Side-chain swaps in a minibinder against an ArsR-type protein

The target was a bacterial HTH arsR-type domain-containing protein, or possibly one domain of it: MPDNVVRRDTVADTSDDLFRALADPTRRRIMDLLAERGSLTVSELAAQFPDLVASGISKHLMALRATGLVTAARQGRHQLYTIDADAMSRALVPWLARYETYWAGALTRLREAAVEPDGGDAGTL

The starting design was a minibinder of 65 residues: LPFLRKLLKRFPSEKAKELHKMIEFKVIEFAKEDGASEEAIEELAKEFEEDYKELIKELEEAEAQ

Folding the sequences together gives this model.
């Protein structure tokens, strides 16, 4: 029996978490700030979003942490948030591998359609 | 989207360009699923279009050494 059925709980849902985070403008900006600055506390992040209360920032950070894209580490009396570069790579690598295989096939079919069956190798490229 | 451009520049230029378009498509699909307004979708698409142009510039600068 072929198992071509793709299910949400068997496919790399972690890449979907990244794409969904990128769909949210506040989370995009949080990720860019963390990538630029390295690590930031909740207070430092909240300072970059004066229109949000601190609970709003914490809610976004909790969502990002739940996906594994961001980690929190205690340093003294502060909690520092950082992009987890390893987790981000792990979320994307299986998706990129599937994409590469899929698109390689699609590109080949497009080339064959654009090139004459017998003479295409000889002169159309 | 500087973090995205840094990630994609690890791939050959042709693939990085294709991946950027694929990621934009997925992100817009999720924004629609989450109920984003038409204006929010247009703004998001504009943001990705601007980022794509910046990616192209950065790839060309790396080649022009």

All structures and binding effects described here came from computation, not from measurement.

The first trial made the swap L19I in the binder's second helix, where leucine rested against target L96. As a result, predicted affinity was neither gained nor lost, and the starting design was retained. Isoleucine still met L96, while binder L7 and I23 picked up contacts with target M88 and L92, respectively. Either hydrophobic shape seemed able to cover this spot.

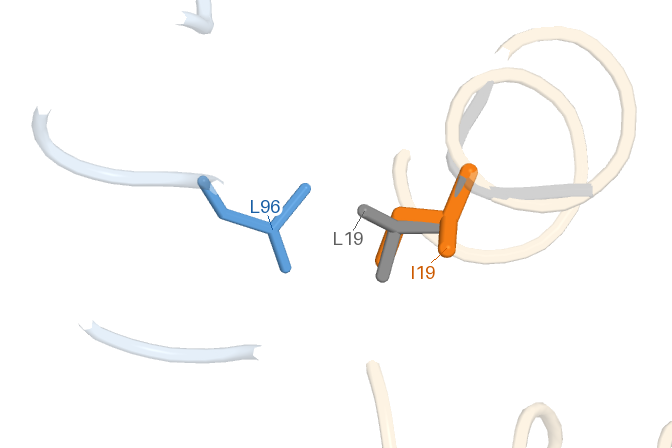
L19I near target L96, with the old binder laid onto the new pose, the old side chain in gray, the new one in orange and the target residue in blue. Dashes in these pictures mark polar contacts in a single prediction; some don't hold up in repeat predictions, and the text doesn't count them.

The second trial, D34F/E47P, replaced two acidic binder residues: D34 formed a salt bridge with target R20, and E47, in the third helix, formed one with target R28. From what the model said, the pair likely diminished binding greatly, and it was dropped. The binder could not be placed reliably, so its new contacts were unknown. Losing both charges may have mattered, as may proline's tendency to disrupt a helix.

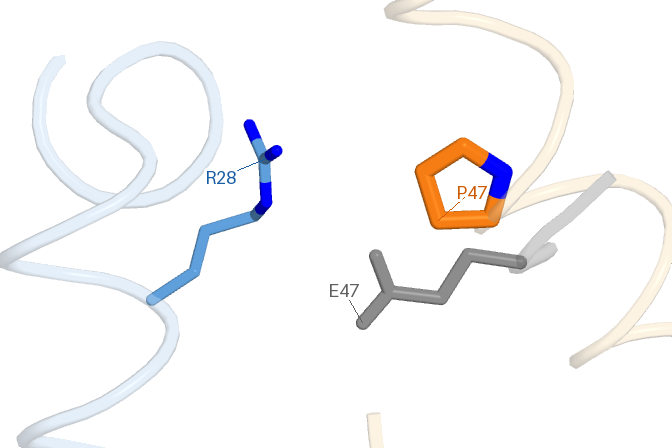
The binder's E47P swap with target R28.

The third trial put K26Y/V27Y into the second helix. Binder K26 had lain against target F19 and W95, and V27 against target F19, L22 and A23. Incorporating both tyrosines was predicted to reduce affinity sharply, and neither was kept. No dependable binding arrangement emerged. Two large rings might have crowded the surface around F19, but there were no contacts to confirm this.

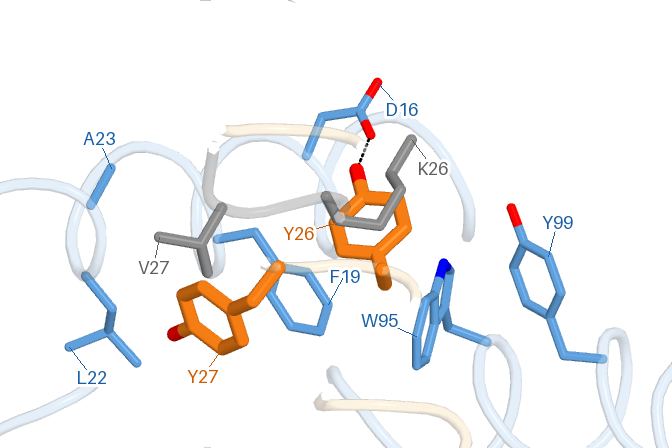
K26Y/V27Y with target D16, F19, L22, A23, W95 and Y99.

The fourth trial tested F30L, at a binder residue that covered target D16, F19 and R20. The swap brought no clear gain or loss of computed affinity and was not carried forward. Leucine touched the same residues, and contacts appeared elsewhere, including a salt bridge from binder K26 to target D16. Position 30 apparently did not require an aromatic ring.

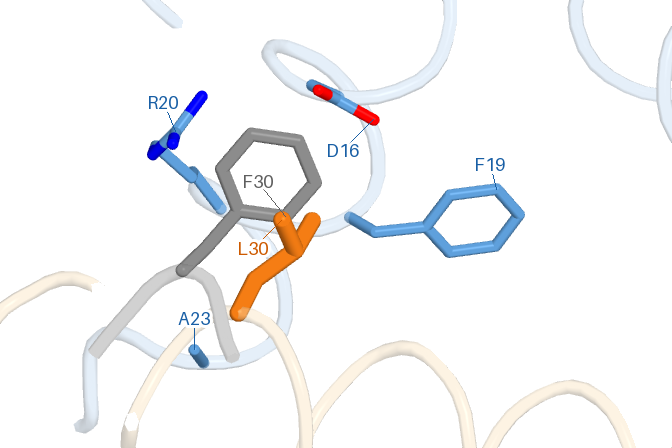
F30L beside target D16, F19, R20 and A23.

The fifth trial, F30H/E47W, replaced that same phenylalanine along with the glutamate paired with target R28. According to the model, it likely diminished binding, so the starting design stayed. Histidine kept the old packing and hydrogen-bonded to target D16 and R20, while tryptophan leaned on R28 and hydrogen-bonded to target D32. However, the salt bridge was gone, and binder F3 lost touch with D32. New hydrogen bonds need not help, since polar groups give up bonds to water to form them.

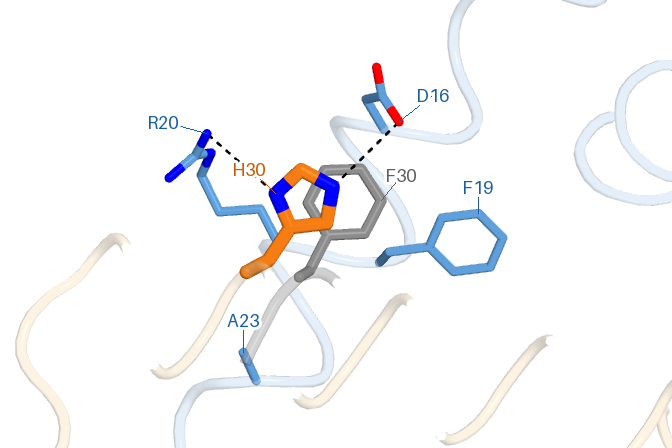
F30H beside target D16, F19, R20 and A23.

The sixth trial was F3I/K26L. Binder F3, in the first helix, sat among target L22, M31, D32 and M88, while K26 lay on target F19 and W95. Incorporating the pair was expected to reduce affinity, and it was set aside. Leucine preserved the contacts at position 26, but isoleucine met target I83, A85 and M88, leaving its other former partners behind. This suggested that phenylalanine's reach mattered, although neither swap was tested alone.

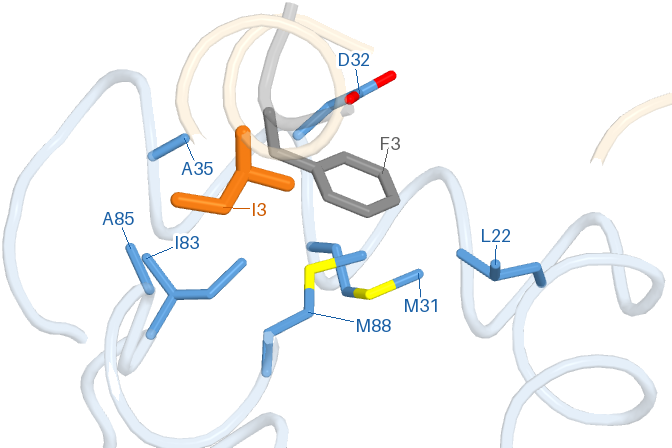
F3I among target L22, M31, D32, A35, I83, A85 and M88.

The seventh trial made P2L at the start of the first helix, where proline touched target D32. As a result, a large amount of predicted affinity was gained, and this became the best design so far. Leucine lay against target A35 and E36, and its backbone hydrogen-bonded to D32. Proline lacks the backbone NH that other residues can donate, so the swap plausibly supplied both a partner for the aspartate and more packing surface. Elsewhere, binder L7 reached target M88, and binder I23 parted from target W95.

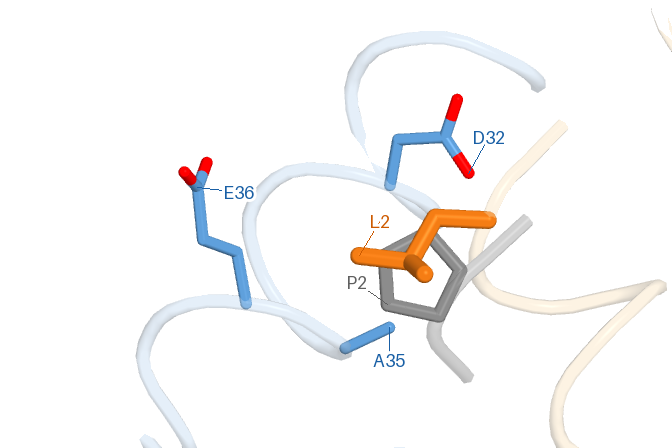
P2L next to target D32, A35 and E36.

The eighth trial added V27L/E47W to the P2L design. Binder V27 nestled against target F19, L22 and A23, and E47 both touched and formed a salt bridge with target R28. The model indicated that binding was likely much diminished, and the pair was discarded. The new side chains kept the same neighbors, but the salt bridge disappeared, as did a hydrogen bond from the backbone of binder L1 to target D32. Extra bulk at either site may have disturbed how the binder sat.

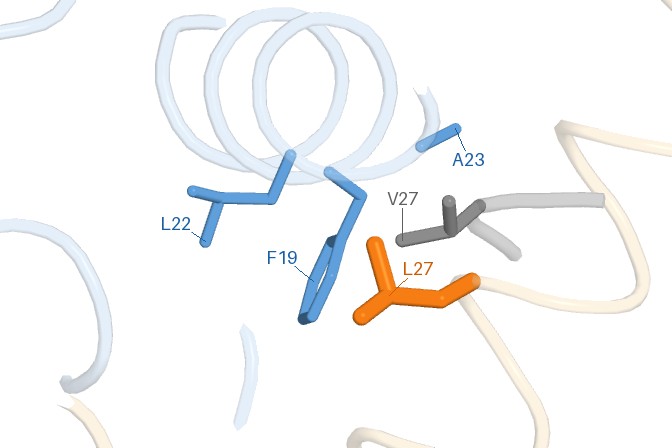
V27L against target F19, L22 and A23.

The ninth trial changed only the partner of target R28, through E47Q. Incorporating glutamine was predicted to leave affinity about the same, so the best design so far kept E47. Glutamine, similar in size but uncharged, only grazed R28. The salt bridge therefore seemed to contribute little, making its loss an unlikely sole explanation for the earlier setbacks involving position 47.

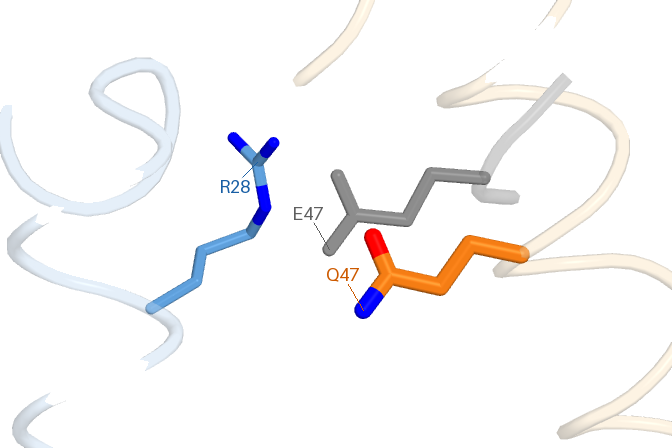
E47Q near target R28.

The tenth trial was L1M/K26M. Binder L1 touched target R28 and made a backbone hydrogen bond to target D32, while K26 rested on target F19 and W95. With these swaps, modelled affinity was gained, and both joined P2L in the best design so far. The methionines kept the same packing partners, though the hydrogen bond was lost, so the contacts did not explain the gain. A flexible, uncharged side chain may suit the aromatic patch facing position 26, but L1M could equally have been responsible.

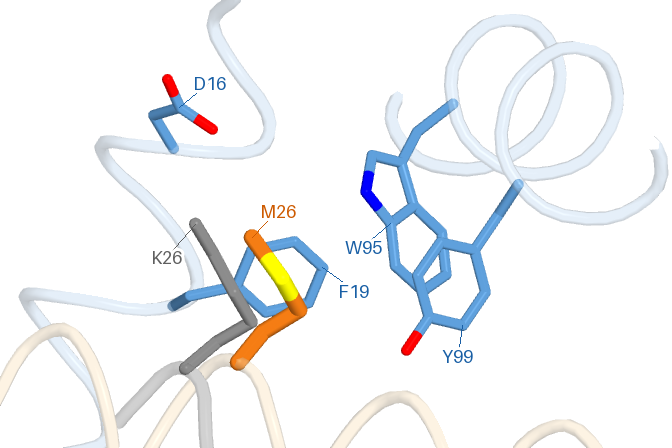
K26M with target D16, F19, W95 and Y99.

The eleventh trial was R10Q/E47P. Binder R10 lay on target A85, hydrogen-bonded to its backbone and to target S89, and formed a salt bridge with target D86; E47 still paired with target R28. From what the model said, the swaps likely diminished binding, and they were not kept. Glutamine only brushed A85 and proline scarcely reached R28, although binder L44 and F48 now met target A23 and R28, respectively. The cost could have come from losing arginine's polar network, from proline straining the third helix, or from both.

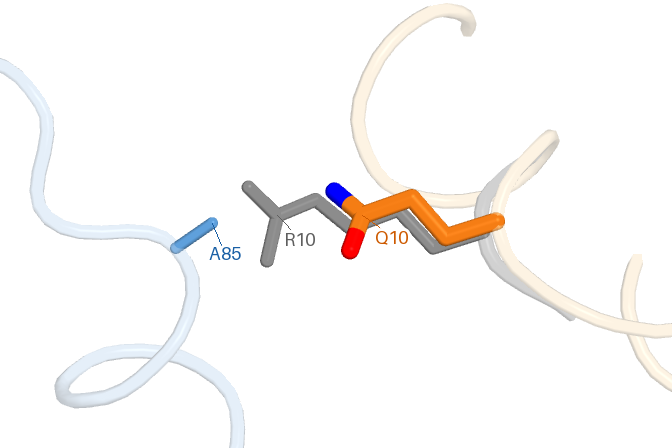
R10Q near target A85, with the old binder laid onto the new pose.

The twelfth trial, F25M/F30R, changed binder F25, which had no lasting target contact, and F30, which covered target D16, F19 and R20. Incorporating them was not expected to alter affinity appreciably, and the best design so far stood. M25 likewise found no steady partner. Arginine packed against F19 and R20 and formed a salt bridge with D16, but brought its positive charge close to that of R20. Attraction and repulsion may have roughly cancelled.

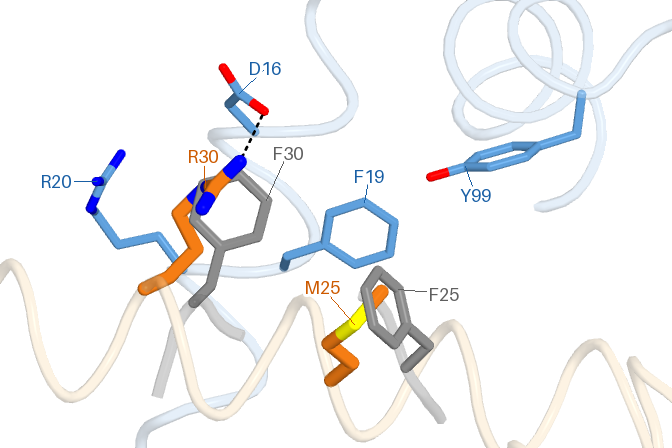
F25M/F30R with target D16, F19, R20 and Y99.

The thirteenth trial was F3L/D34E. Binder F3 now touched target L22, R28, M31 and D32, with a backbone hydrogen bond to D32, and D34 paired with target R20. As a result of the swaps, much predicted affinity was lost, and they were rejected. Glutamate preserved the salt bridge, but leucine turned to target I83 and M88. The binder shifted, its K6 losing a hydrogen bond to the backbone of target A35 and its R10 losing the packing on target A85 and the bridge to D86. As with F3I, this suggested that the ring helped seat the first helix, though D34E could have contributed.

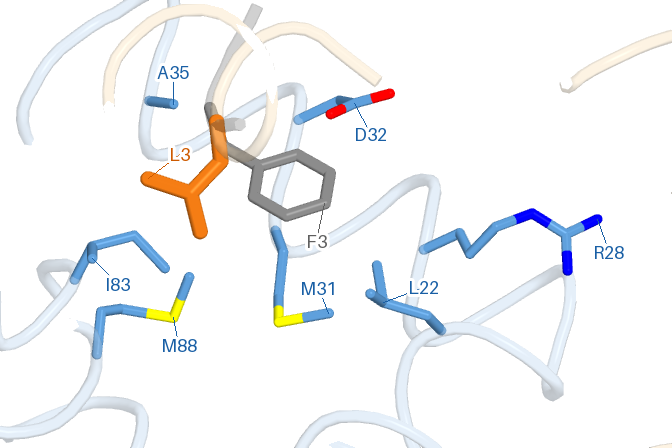
F3L among target L22, R28, M31, D32, A35, I83 and M88.

The fourteenth trial, M1N/V27W, replaced the binder methionine beside target R28 and the valine facing target F19, L22 and A23. By the model's account, it likely weakened binding severely, and it went no further. Asparagine made a backbone hydrogen bond to target D32, while tryptophan hydrogen-bonded to the backbone of F19 and spread over L22, A23 and R28. Some contacts formed elsewhere, but binder I23 and M26 lost target F19, and binder M22 lost target W95. The large ring may have pushed the second helix away, consistent with the other paired trials that enlarged V27.

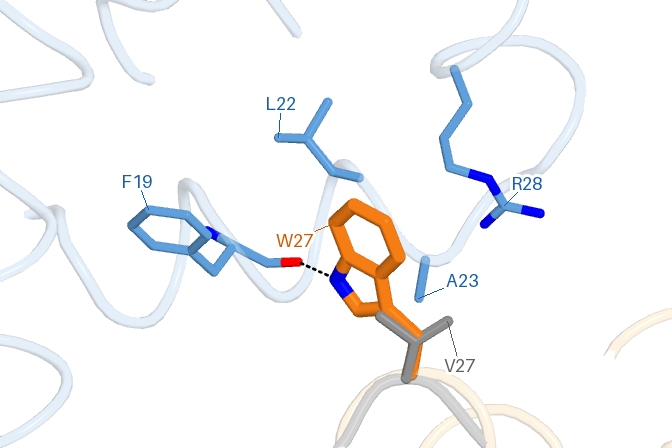
V27W with target F19, L22, A23 and R28, with the old binder laid onto the new pose.

The fifteenth trial was L7V/I23V. Binder L7 touched target M88, S89 and L92, and I23 touched target F19. Incorporating the two valines was predicted to boost affinity, and both entered the best design so far. V7 kept M88 and S89 but exchanged L92 for target A85, while V23 stayed on F19. Binder F3 also gained target M88, and binder M22 gained F19. Smaller side chains perhaps let their neighbors settle closer, though the benefit could not be assigned to either swap.

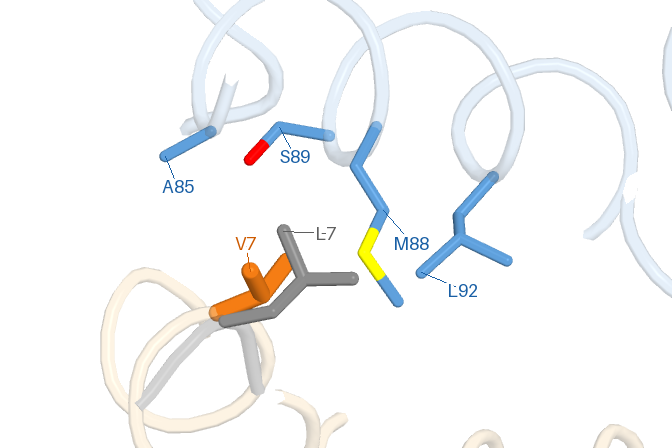
L7V with target A85, M88, S89 and L92, with the old binder laid onto the new pose.

The sixteenth trial made F25Y, at a second-helix position without a persistent target contact. Computed affinity was neither gained nor lost, and phenylalanine stayed. Tyrosine did not engage the target consistently either, which probably explained why its added hydroxyl mattered so little.

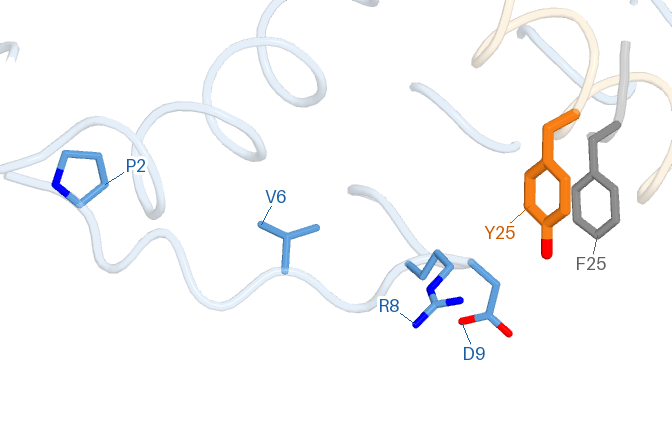
The binder's F25Y swap with target P2, V6, R8 and D9.

The best design overall carried L1M/P2L/L7V/I23V/K26M and was predicted to bind far better than the start, with a confidently modelled interface: MLFLRKVLKRFPSEKAKELHKMVEFMVIEFAKEDGASEEAIEELAKEFEEDYKELIKELEEAEAQ

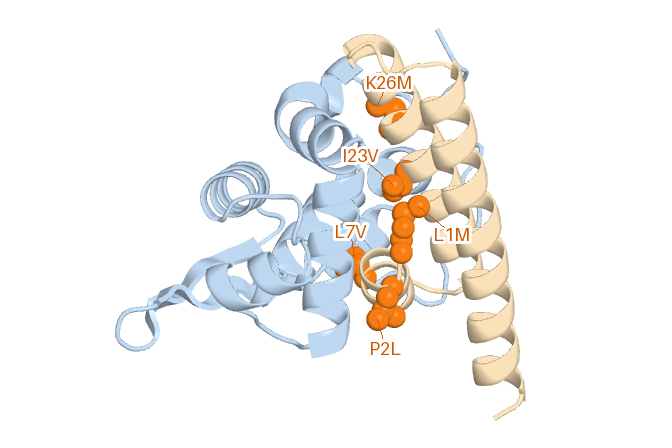
The whole final complex, with the target in pale blue, the binder in pale orange and the side chains that differ from the start as orange spheres.

The predictions favored a binder that covered the target's hydrophobic surface with two helices and placed charges around the edges. In the first helix, the clearest preference was for leucine over proline at position 2, offering a backbone hydrogen bond to target D32 and packing against A35 and E36. Paired swaps pointed, less certainly, to phenylalanine at position 3 for the target's L22, M31 and M88, and to arginine at position 10 for its A85, D86 and S89.

In the second helix, binder M22, V23, M26 and V27 gathered around target F19, with the methionines also reaching W95. Modest nonpolar side chains were favored here, and valines at positions 7 and 23 helped as a pair. Binder F11 and L19 covered target L92 and L96. Salt bridges joined binder K15 to target E100, E33 and D34 to target R20, and E47 to target R28, though the last seemed dispensable. Binder positions 19, 25 and 30 accepted some substitutions without benefit.

The predictions argued against enlarging binder V27, replacing F3 with leucine or isoleucine, and putting proline or tryptophan at position 47, although each warning came from paired swaps. Overall, they favored side chains sized to fit the surface, and extra hydrogen bonds or salt bridges did not guarantee a better design.